# Editing a two-helix minibinder against a UvrD helicase domain

The starting design is a 91-residue minibinder whose two helices lie against a bacterial UvrD-helicase domain-containing protein.

Target sequence: MIGPNKLVIAAAGSGKTTYLVRQALAVEQKRVLITTYTESNEEEIRRKFFEIHGSVPGNVHIQTWFSLLIEHGIKPFQGKLFDWDVAGMLLVSQRSGFRRRDRQGRPMYWGDEDFRHCYFDRRNRVYSDKLSRLVMRCNEASDGAVIDRLSGIYPSIFVDEVQDLAGHDLDILTALFKSPANIVMVGDPRQVTYVTHLEARLKKYRDGSIADFIQTELRQKSHAISM

Starting design: SKKITKKEREEHEKFIEATDEQMQEFLAWLRELMKGIVQHLREQFKKEHGSLNEADKQEIRDLKKDLKEIYQEIEQNLKDNLEDIKETLLG

Backbone model:
């Protein structure tokens, strides 16, 4: 359920950053991860630490979401799924893994049956739209070790800009909520973990058709889908 | 020292007000979603059975009970978090 972890609704602005920094400073004698979506937000958080505290404390690490997923989600576990080294991420603006068009001209895409073409470009970069899916595959292949390792390194994790996370990002967040780490998420949660929690609690009704309805309503009322 | 300026306090109060407004909008949206969920289940039963039988009615009652509990948990969590924000920013 929603245990001791927090999902904090927060408007945009400097108050959010101040809140994050002060909450992180209150964590003593434990390592803290602060992850956010953009490098610009990462720099804003660093500036706030200098303003309030004079430095970023040694127990605090600040990292973008994508960088976190590659460093902790994939690289230590890549040998479980494939035999090449991840070279990084390729930012994509539309669905990756295009294969061909069918006879009606509709695009067809590689699936997990062709792992390389599904997840990677020619340079071994993970497509950005599938990065979290690959992390979850690594976690499954390692019997949960991705999440176990991350939560062990960082007993306290702050996730900023949670509204920018979608799809399998939410699966990663759900797994972190179940871990021993203390998770604080900040942002506008309309498309995020409260709805995922509702779906999970209602899965027992009509073999999941209620969850399908919720997803349909979320798509129709959400503006934070594919960009 | 821990003193905030008048300008900082005003900025924090504006942020808290905006955050409270977003919370209320989310809760209103959540209530409407929950109404839609109940109506969706009711419509499925009517489509399958022609009308609601007693087992259908009981399942709708169970769903409403679960939804009420979930709403209350979320509402309380959001209110607690807003208070934590107020304490953190304003003392």
């Amino acid at each position: 359920m929603i245990g001791p972890n927090k999902l904090v609704i927060a408007a945009a602005g400097s108050g959010k950053t101040t809140y994050l920094v002060r909450q992180a400073l209150a964590v003593e004698q434990k390592r803290v991860l602060i992850t956010t979506y953009t490098e610009s937000n990462e720099e804003e958080i660093r500036r706030k630490f200098f303003e309030i505290h004079g430095s970023v404390p040694g127990n605090v690490h600040i990292q973008t979401w994508f960088s976190l997923l590659i460093e902790h989600g994939i690289k230590p576990f890549q040998g479980k799924l494939f035999d090449w080294d991840v070279a990084g991420m390729l930012l994509v603006s539309q669905r990756s893994g295009f294969r061909r068009r069918d006879r009606q001209g509709r695009p067809m895409y590689w699936g997990d049956e062709d792992f390389r073409h599904c997840y990677f470009d020619r340079r071994n970069r993970v497509y950005s739209d599938k990065l979290s899916r690959l992390v979850m595959r690594c976690n499954e292949a390692s019997d949960g070790a991705v999440i176990d390792r991350l939560s062990g390194i960082y007993p306290s994790i702050f996730v900023d800009e949670v509204q920018d996370l979608a799809g399998h990002d939410l699966d990663i967040l759900t797994a972190l909520f179940k871990s021993p780490a203390n998770i604080v998420m900040v942002g506008d949660p309309r498309q995020v973990t409260y709805v995922t929690h509702l779906e999970a609690r209602l899965k027992k009704y009509r073999d999941g058709s209620i969850a399908d309805f919720i997803q349909t309503e979320l798509r129709q009322k959400s503006h934070a889908i594919s960009m | 020292s821990k003193k905030i300026t008048k300008k900082e306090r005003e900025e924090h109060e504006k942020f808290i007000e905006a955050t409270d407004e977003q919370m209320q909008e989310f809760l209103a949206w959540l209530r409407e979603l929950m109404k839609g969920i109940v109506q969706h289940l009711r419509e499925q039963f009517k489509k399958e059975h022609g009308s609601l039988n007693e087992a259908d009615k009981q399942e709708i009652r169970d769903l409403k009970k679960d939804l009420k509990e979930i709403y209350q948990e979320i509402e309380q969590n959001l209110k607690d978090n807003l208070e934590d924000i107020k304490e953190t920013l304003l003392g």

At one end of the interface, the binder's Phe15, Thr19 and Met23 cover the target's stretch from Ile9 to Lys16, while binder residues 84 to 89 gather around the target's Tyr19. At the other, the binder's Ile37, Leu41, Leu63 and Leu67 meet a hydrophobic patch formed by the target's Leu202, Ile210, Phe213 and Ile214, with salt bridges nearby.

All structures and binding changes here are computed predictions, unconfirmed by measurement.

## I37Y, I85L and T88W

With I37Y, I85L and T88W, predicted affinity is far lower. Originally, the binder's Ile37 sits in the hydrophobic patch, and its Ile85 and Thr88 flank the target's Tyr19. The candidate has no reliable pose, so its contacts are unknown. Crowding by the new aromatic rings is plausible, but no edit can be singled out.

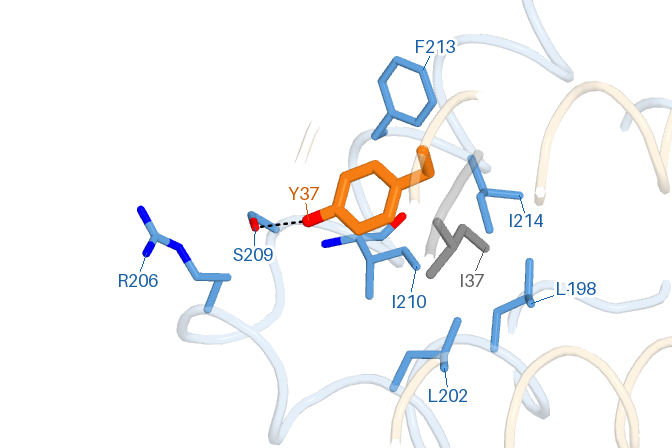
I37Y near the target's Leu202, Phe213 and Ile214, with the old side chain gray, the new one orange and target residues blue. Here and below, any dashes link polar atoms that lie close in one sampled model; some don't hold up in repeat predictions, and the text doesn't count them.

## Q44E

Q44E leaves predicted affinity essentially unchanged. This first-helix position trades a hydrogen bond to the target's Ser209 for a salt bridge with its Arg206, apparently an even exchange.

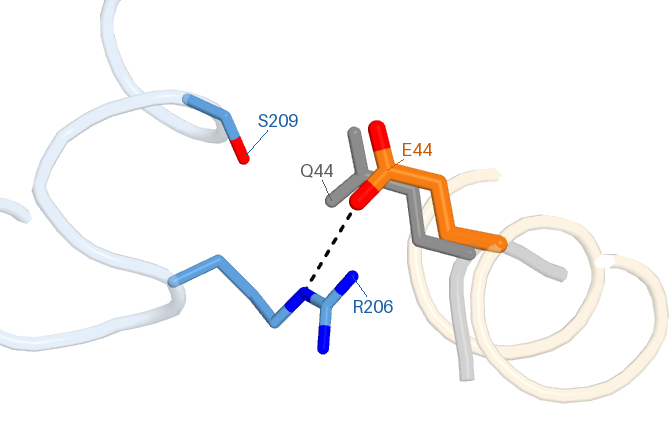
Q44E with the target's Arg206 and Ser209.

## Q22E, F45L and K46I

Together, Q22E, F45L and K46I are computed to be neutral. The binder's Glu22 rests against the target's Ala11, as glutamine did. Leucine at 45 only grazes the target's Arg206, where phenylalanine packed, and position 46 makes no lasting contact either way.

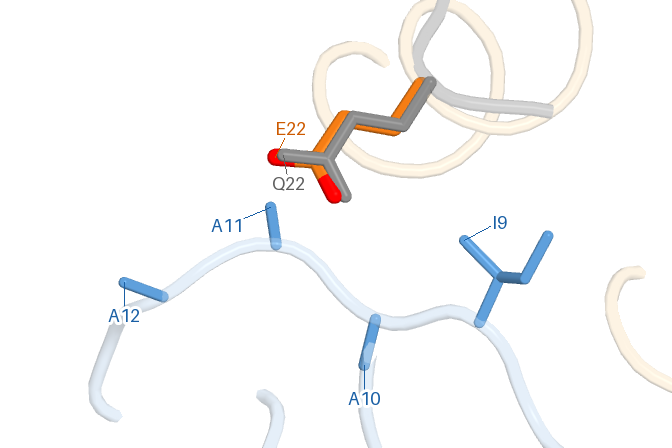
Q22E beside target residues Ile9 to Ala12.

## E10K, E11K and G36S

The combination of E10K, E11K and G36S brings no clear predicted gain or loss. Both charge reversals lie on the first helix, largely clear of the target. Serine at 36 adds packing against the target's Phe213, while the binder's Phe26 loses touch with the target's Pro189.

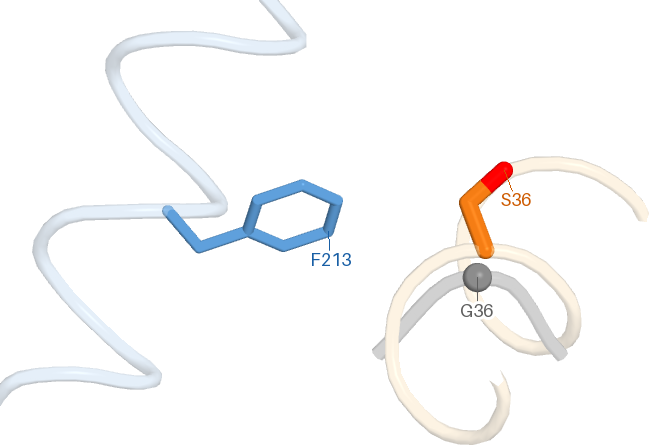
G36S next to the target's Phe213.

## M23Q

M23Q performs about the same in silico. Glutamine keeps methionine's packing on the target's Ile9 and adds a hydrogen bond to its backbone. That bond may only repay the cost of taking an amide out of water.

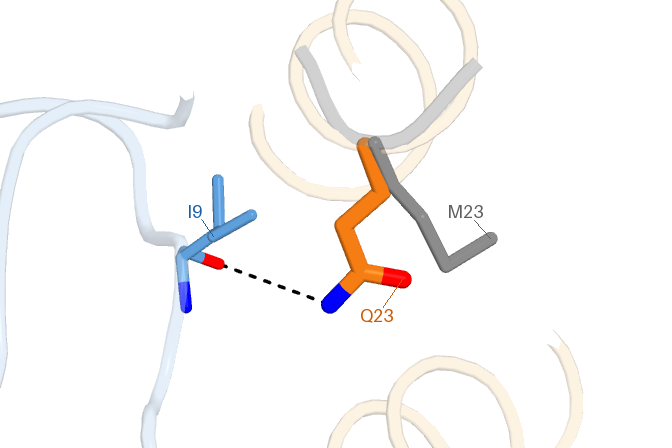
M23Q and the target's Ile9.

## E73Q

For E73Q, predicted binding holds steady. Removing this second-helix charge breaks a salt bridge with the target's Arg201, which glutamine only brushes. The bridge seems to contribute little, as is common for ion pairs that compete with water.

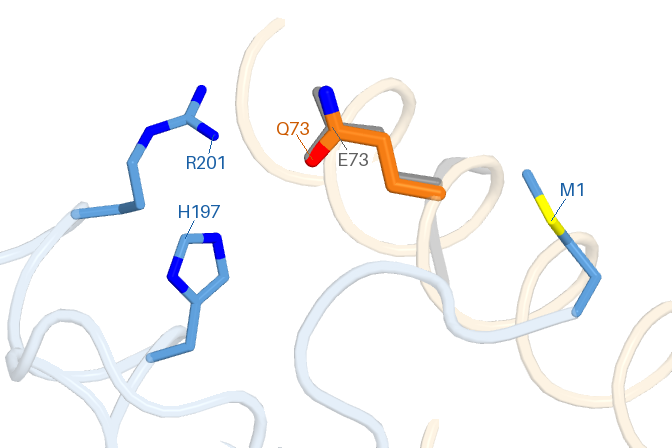
E73Q near the target's His197 and Arg201.

## H40Y

H40Y is predicted neither to strengthen nor to weaken binding. Histidine lies against the target's Phe213, and the larger tyrosine also reaches Ile210. Elsewhere the binder's Glu69 pairs with the target's Arg201, yet the added contacts bring no evident advantage.

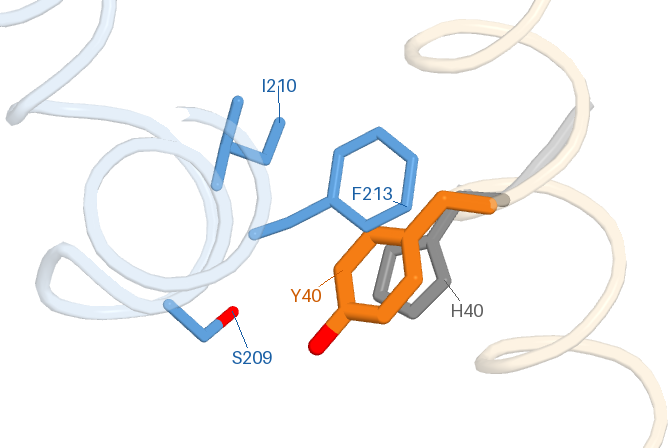
H40Y with the target's Ser209, Ile210 and Phe213.

## A18K, H49N and I85P

The candidate carrying A18K, H49N and I85P underperforms in silico. Beforehand, the binder's Ala18 and His49 have little or no target contact, whereas its Ile85 nestles against the target's Val8 and Tyr19. No dependable pose emerges afterward. Proline disrupts helical hydrogen bonding, making I85P a reasonable but unproven suspect.

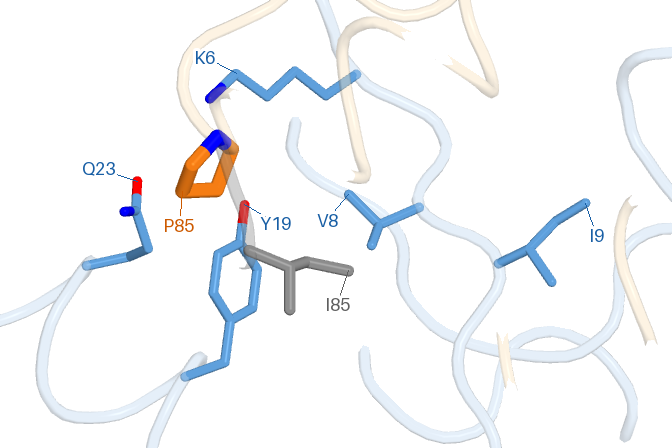
I85P, overlaid on the earlier design's pose, near the target's Val8 and Tyr19.

## K14A

K14A makes no appreciable difference to predicted affinity. Neither lysine nor alanine engages the target from this first-helix position, and both suit a helix.

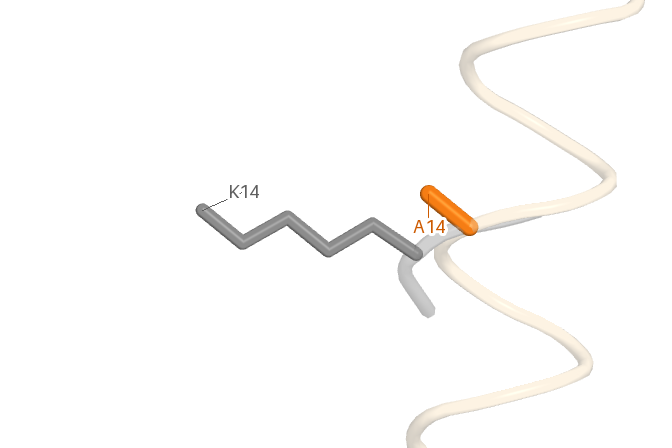
K14A, with no target residue close enough to be drawn.

## E25D, I37L and I85F

Combining E25D, I37L and I85F is computed to be roughly neutral. Either acid at 25 just skims the target's Arg190. Leucine at 37 stays in the hydrophobic patch, exchanging the target's Leu202 for Ile210, and phenylalanine at 85 adds the target's Ala10 to Val8 and Tyr19. Position 85 can evidently hold a larger side chain, so bulk there is an unlikely explanation for the first candidate's result.

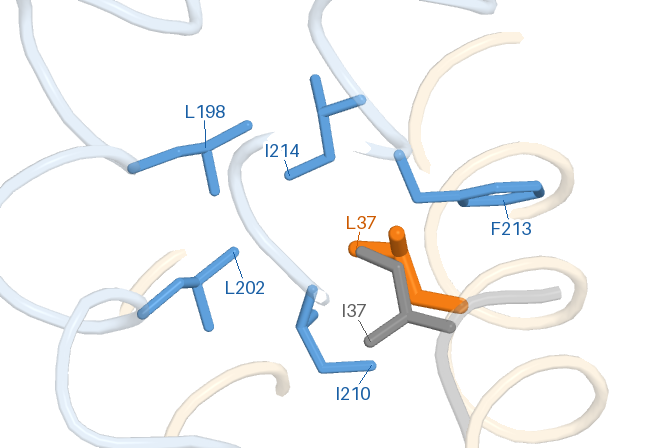
I37L among the target's Leu202, Ile210, Phe213 and Ile214.

## H12Q, F26W and F45Y

With H12Q, F26W and F45Y, predicted affinity stays level. Glutamine at 12 loosens the contact with the target's Thr18. Tryptophan at 26 keeps the target's Ile9, Pro189 and Tyr194 but loses Arg190, and tyrosine at 45 still leans on the target's Arg206. Both aromatic swaps preserve much of the packing. The starting design remains the best design so far.

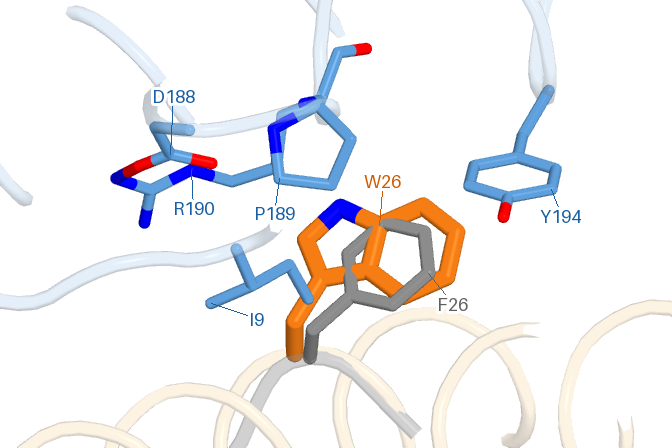
F26W amid the target's Ile9, Pro189, Arg190 and Tyr194.

## K2R, L67N and L78N

K2R, L67N and L78N produce a large predicted gain. Position 2, in a loop, stays clear of the target. On the second helix, Leu67 packed against the target's Leu202, and Leu78 against its Ile9 and Tyr194, while the asparagines only graze Leu202 and Ile9.

Reduced packing does not explain the gain. Shorter polar side chains might let the helices settle differently, but that is conjecture, and no edit is tested alone. All three are carried forward in the new best design so far.

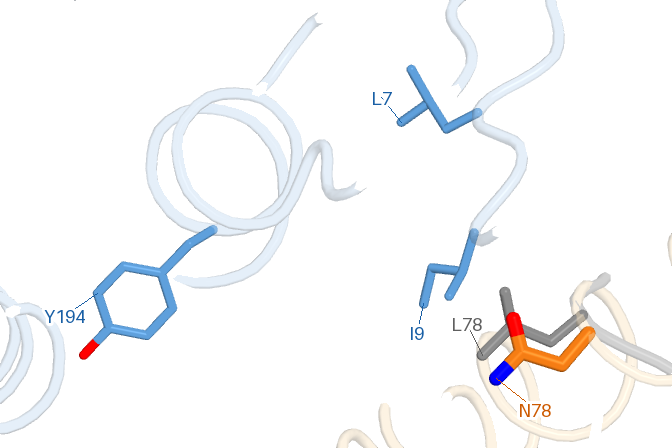
L78N near the target's Leu7, Ile9 and Tyr194.

## W29Q, E48D and L89Y

Adding W29Q, E48D and L89Y is predicted to weaken binding sharply. The binder's Trp29 now lies against the target's Arg190, Leu218 and Lys221, and glutamine replaces that broad contact with a hydrogen bond to Arg190. The shorter acid at 48 loses its salt bridge with the target's Arg206.

Tyrosine at 89 keeps its hold on the target's Thr18 and Tyr19 and adds backbone hydrogen bonds. The losses at 29 and 48 are plausible causes, though the edits cannot be separated.

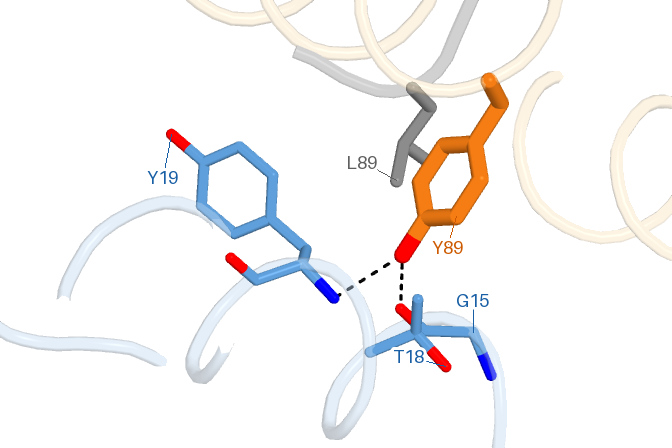
L89Y with the target's Gly15, Thr18 and Tyr19.

## Q44E on the updated design

On this background, Q44E is computed to be neutral again. Glutamate now keeps the hydrogen bond to the target's Ser209 while also pairing with Arg206. Even an added salt bridge seems to matter little here, and the edit is not kept.

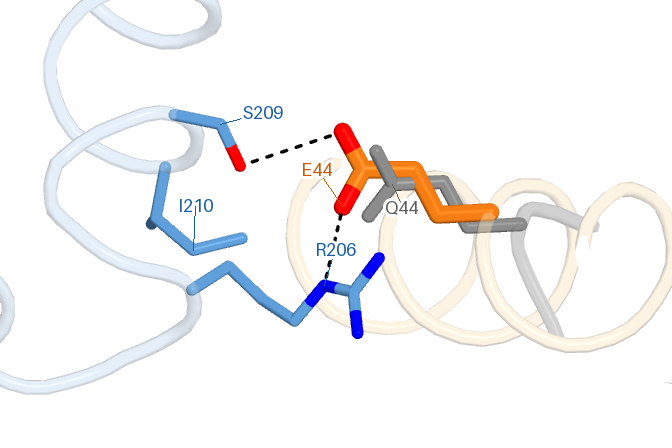
Q44E beside the target's Arg206, Ser209 and Ile210.

## D66F

D66F is predicted to strengthen binding. Aspartate at this second-helix position forms a salt bridge with the target's Lys204 and a hydrogen bond to Tyr205. Phenylalanine instead packs against the target's Leu198 and Arg201, and the binder's Glu59 takes over the pairing with Lys204.

The ring probably helps by burying leucine and the hydrocarbon stem of arginine, although the binder's Leu41 and Phe45 also lose contact with the target's Arg206. D66F joins the best design so far.

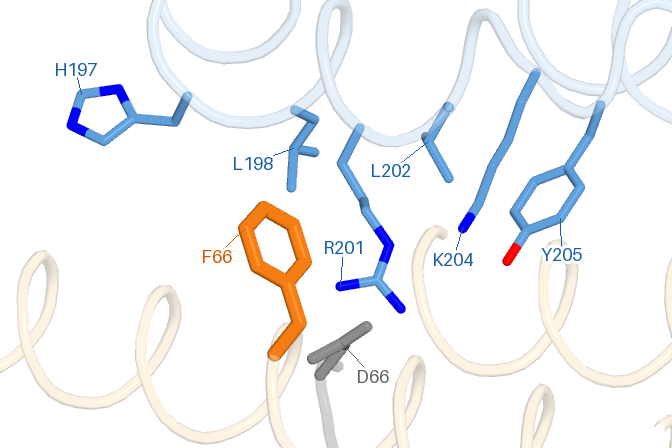
D66F among the target's Leu198, Arg201, Lys204 and Tyr205.

## T19D, Q44E and K68R

The set T19D, Q44E and K68R is computed to be strongly unfavorable. The binder's Thr19 packs on the target's Ala10 and hydrogen bonds to the Ala11 backbone. Aspartate bonds to both backbones but gives up the packing. Glutamate at 44 loses glutamine's contact with the target's Asp207, and position 68 remains out of contact.

Q44E was neutral on earlier backgrounds, so suspicion falls on pressing a charge against the alanine loop at position 19. That remains an inference, especially since the surroundings of position 44 have shifted.

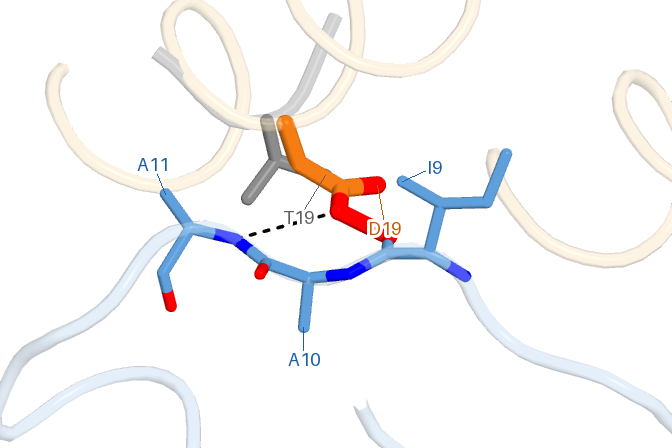
T19D beside the target's Ile9, Ala10 and Ala11.

## The resulting design

The overall best design carries K2R, D66F, L67N and L78N. It far outperforms the start in silico, and its interface is modelled with confidence.

Final sequence: SRKITKKEREEHEKFIEATDEQMQEFLAWLRELMKGIVQHLREQFKKEHGSLNEADKQEIRDLKKFNKEIYQEIEQNNKDNLEDIKETLLG

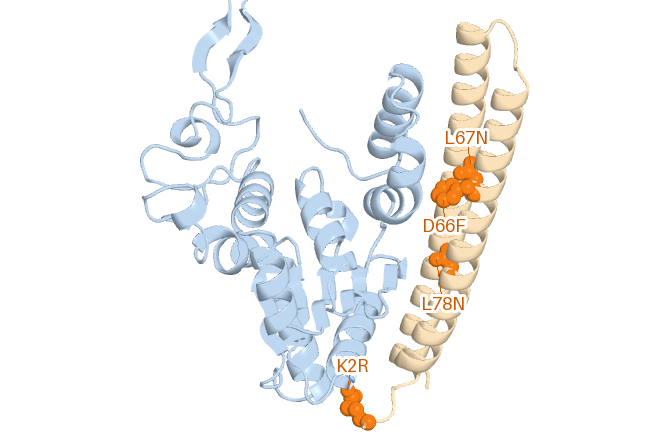
The whole final complex, with the target pale blue, the binder pale orange and side chains that differ from the start as orange spheres.

## What this target wants from a binder

The predictions favor an aromatic ring at binder position 66, against the target's Leu198 and Arg201, the only gain traced to a single edit. They also favor asparagines at 67 and 78 with arginine at 2, supported only as a set.

The modelled interface rests on the binder's Phe15, Thr19 and Met23 along the target's Ile9 to Lys16 stretch, and on aromatics at 26 and 29 near the target's Arg190. Aliphatic side chains at binder positions 37 and 41 fill the hydrophobic patch. At the binder's far end, a hydrophobic residue at 85, Thr88 and Leu89 surround the target's Tyr19, while the binder's Asp84 and Glu59 pair with the target's Lys6 and Lys204.

Changing salt bridges at binder positions 44 and 73 makes little predicted difference. The predictions argue for caution with a charge at 19, loss of the ring at 29, a shorter acid at 48, tyrosine at 37, tryptophan at 88 and proline at 85, although each appears only alongside other edits.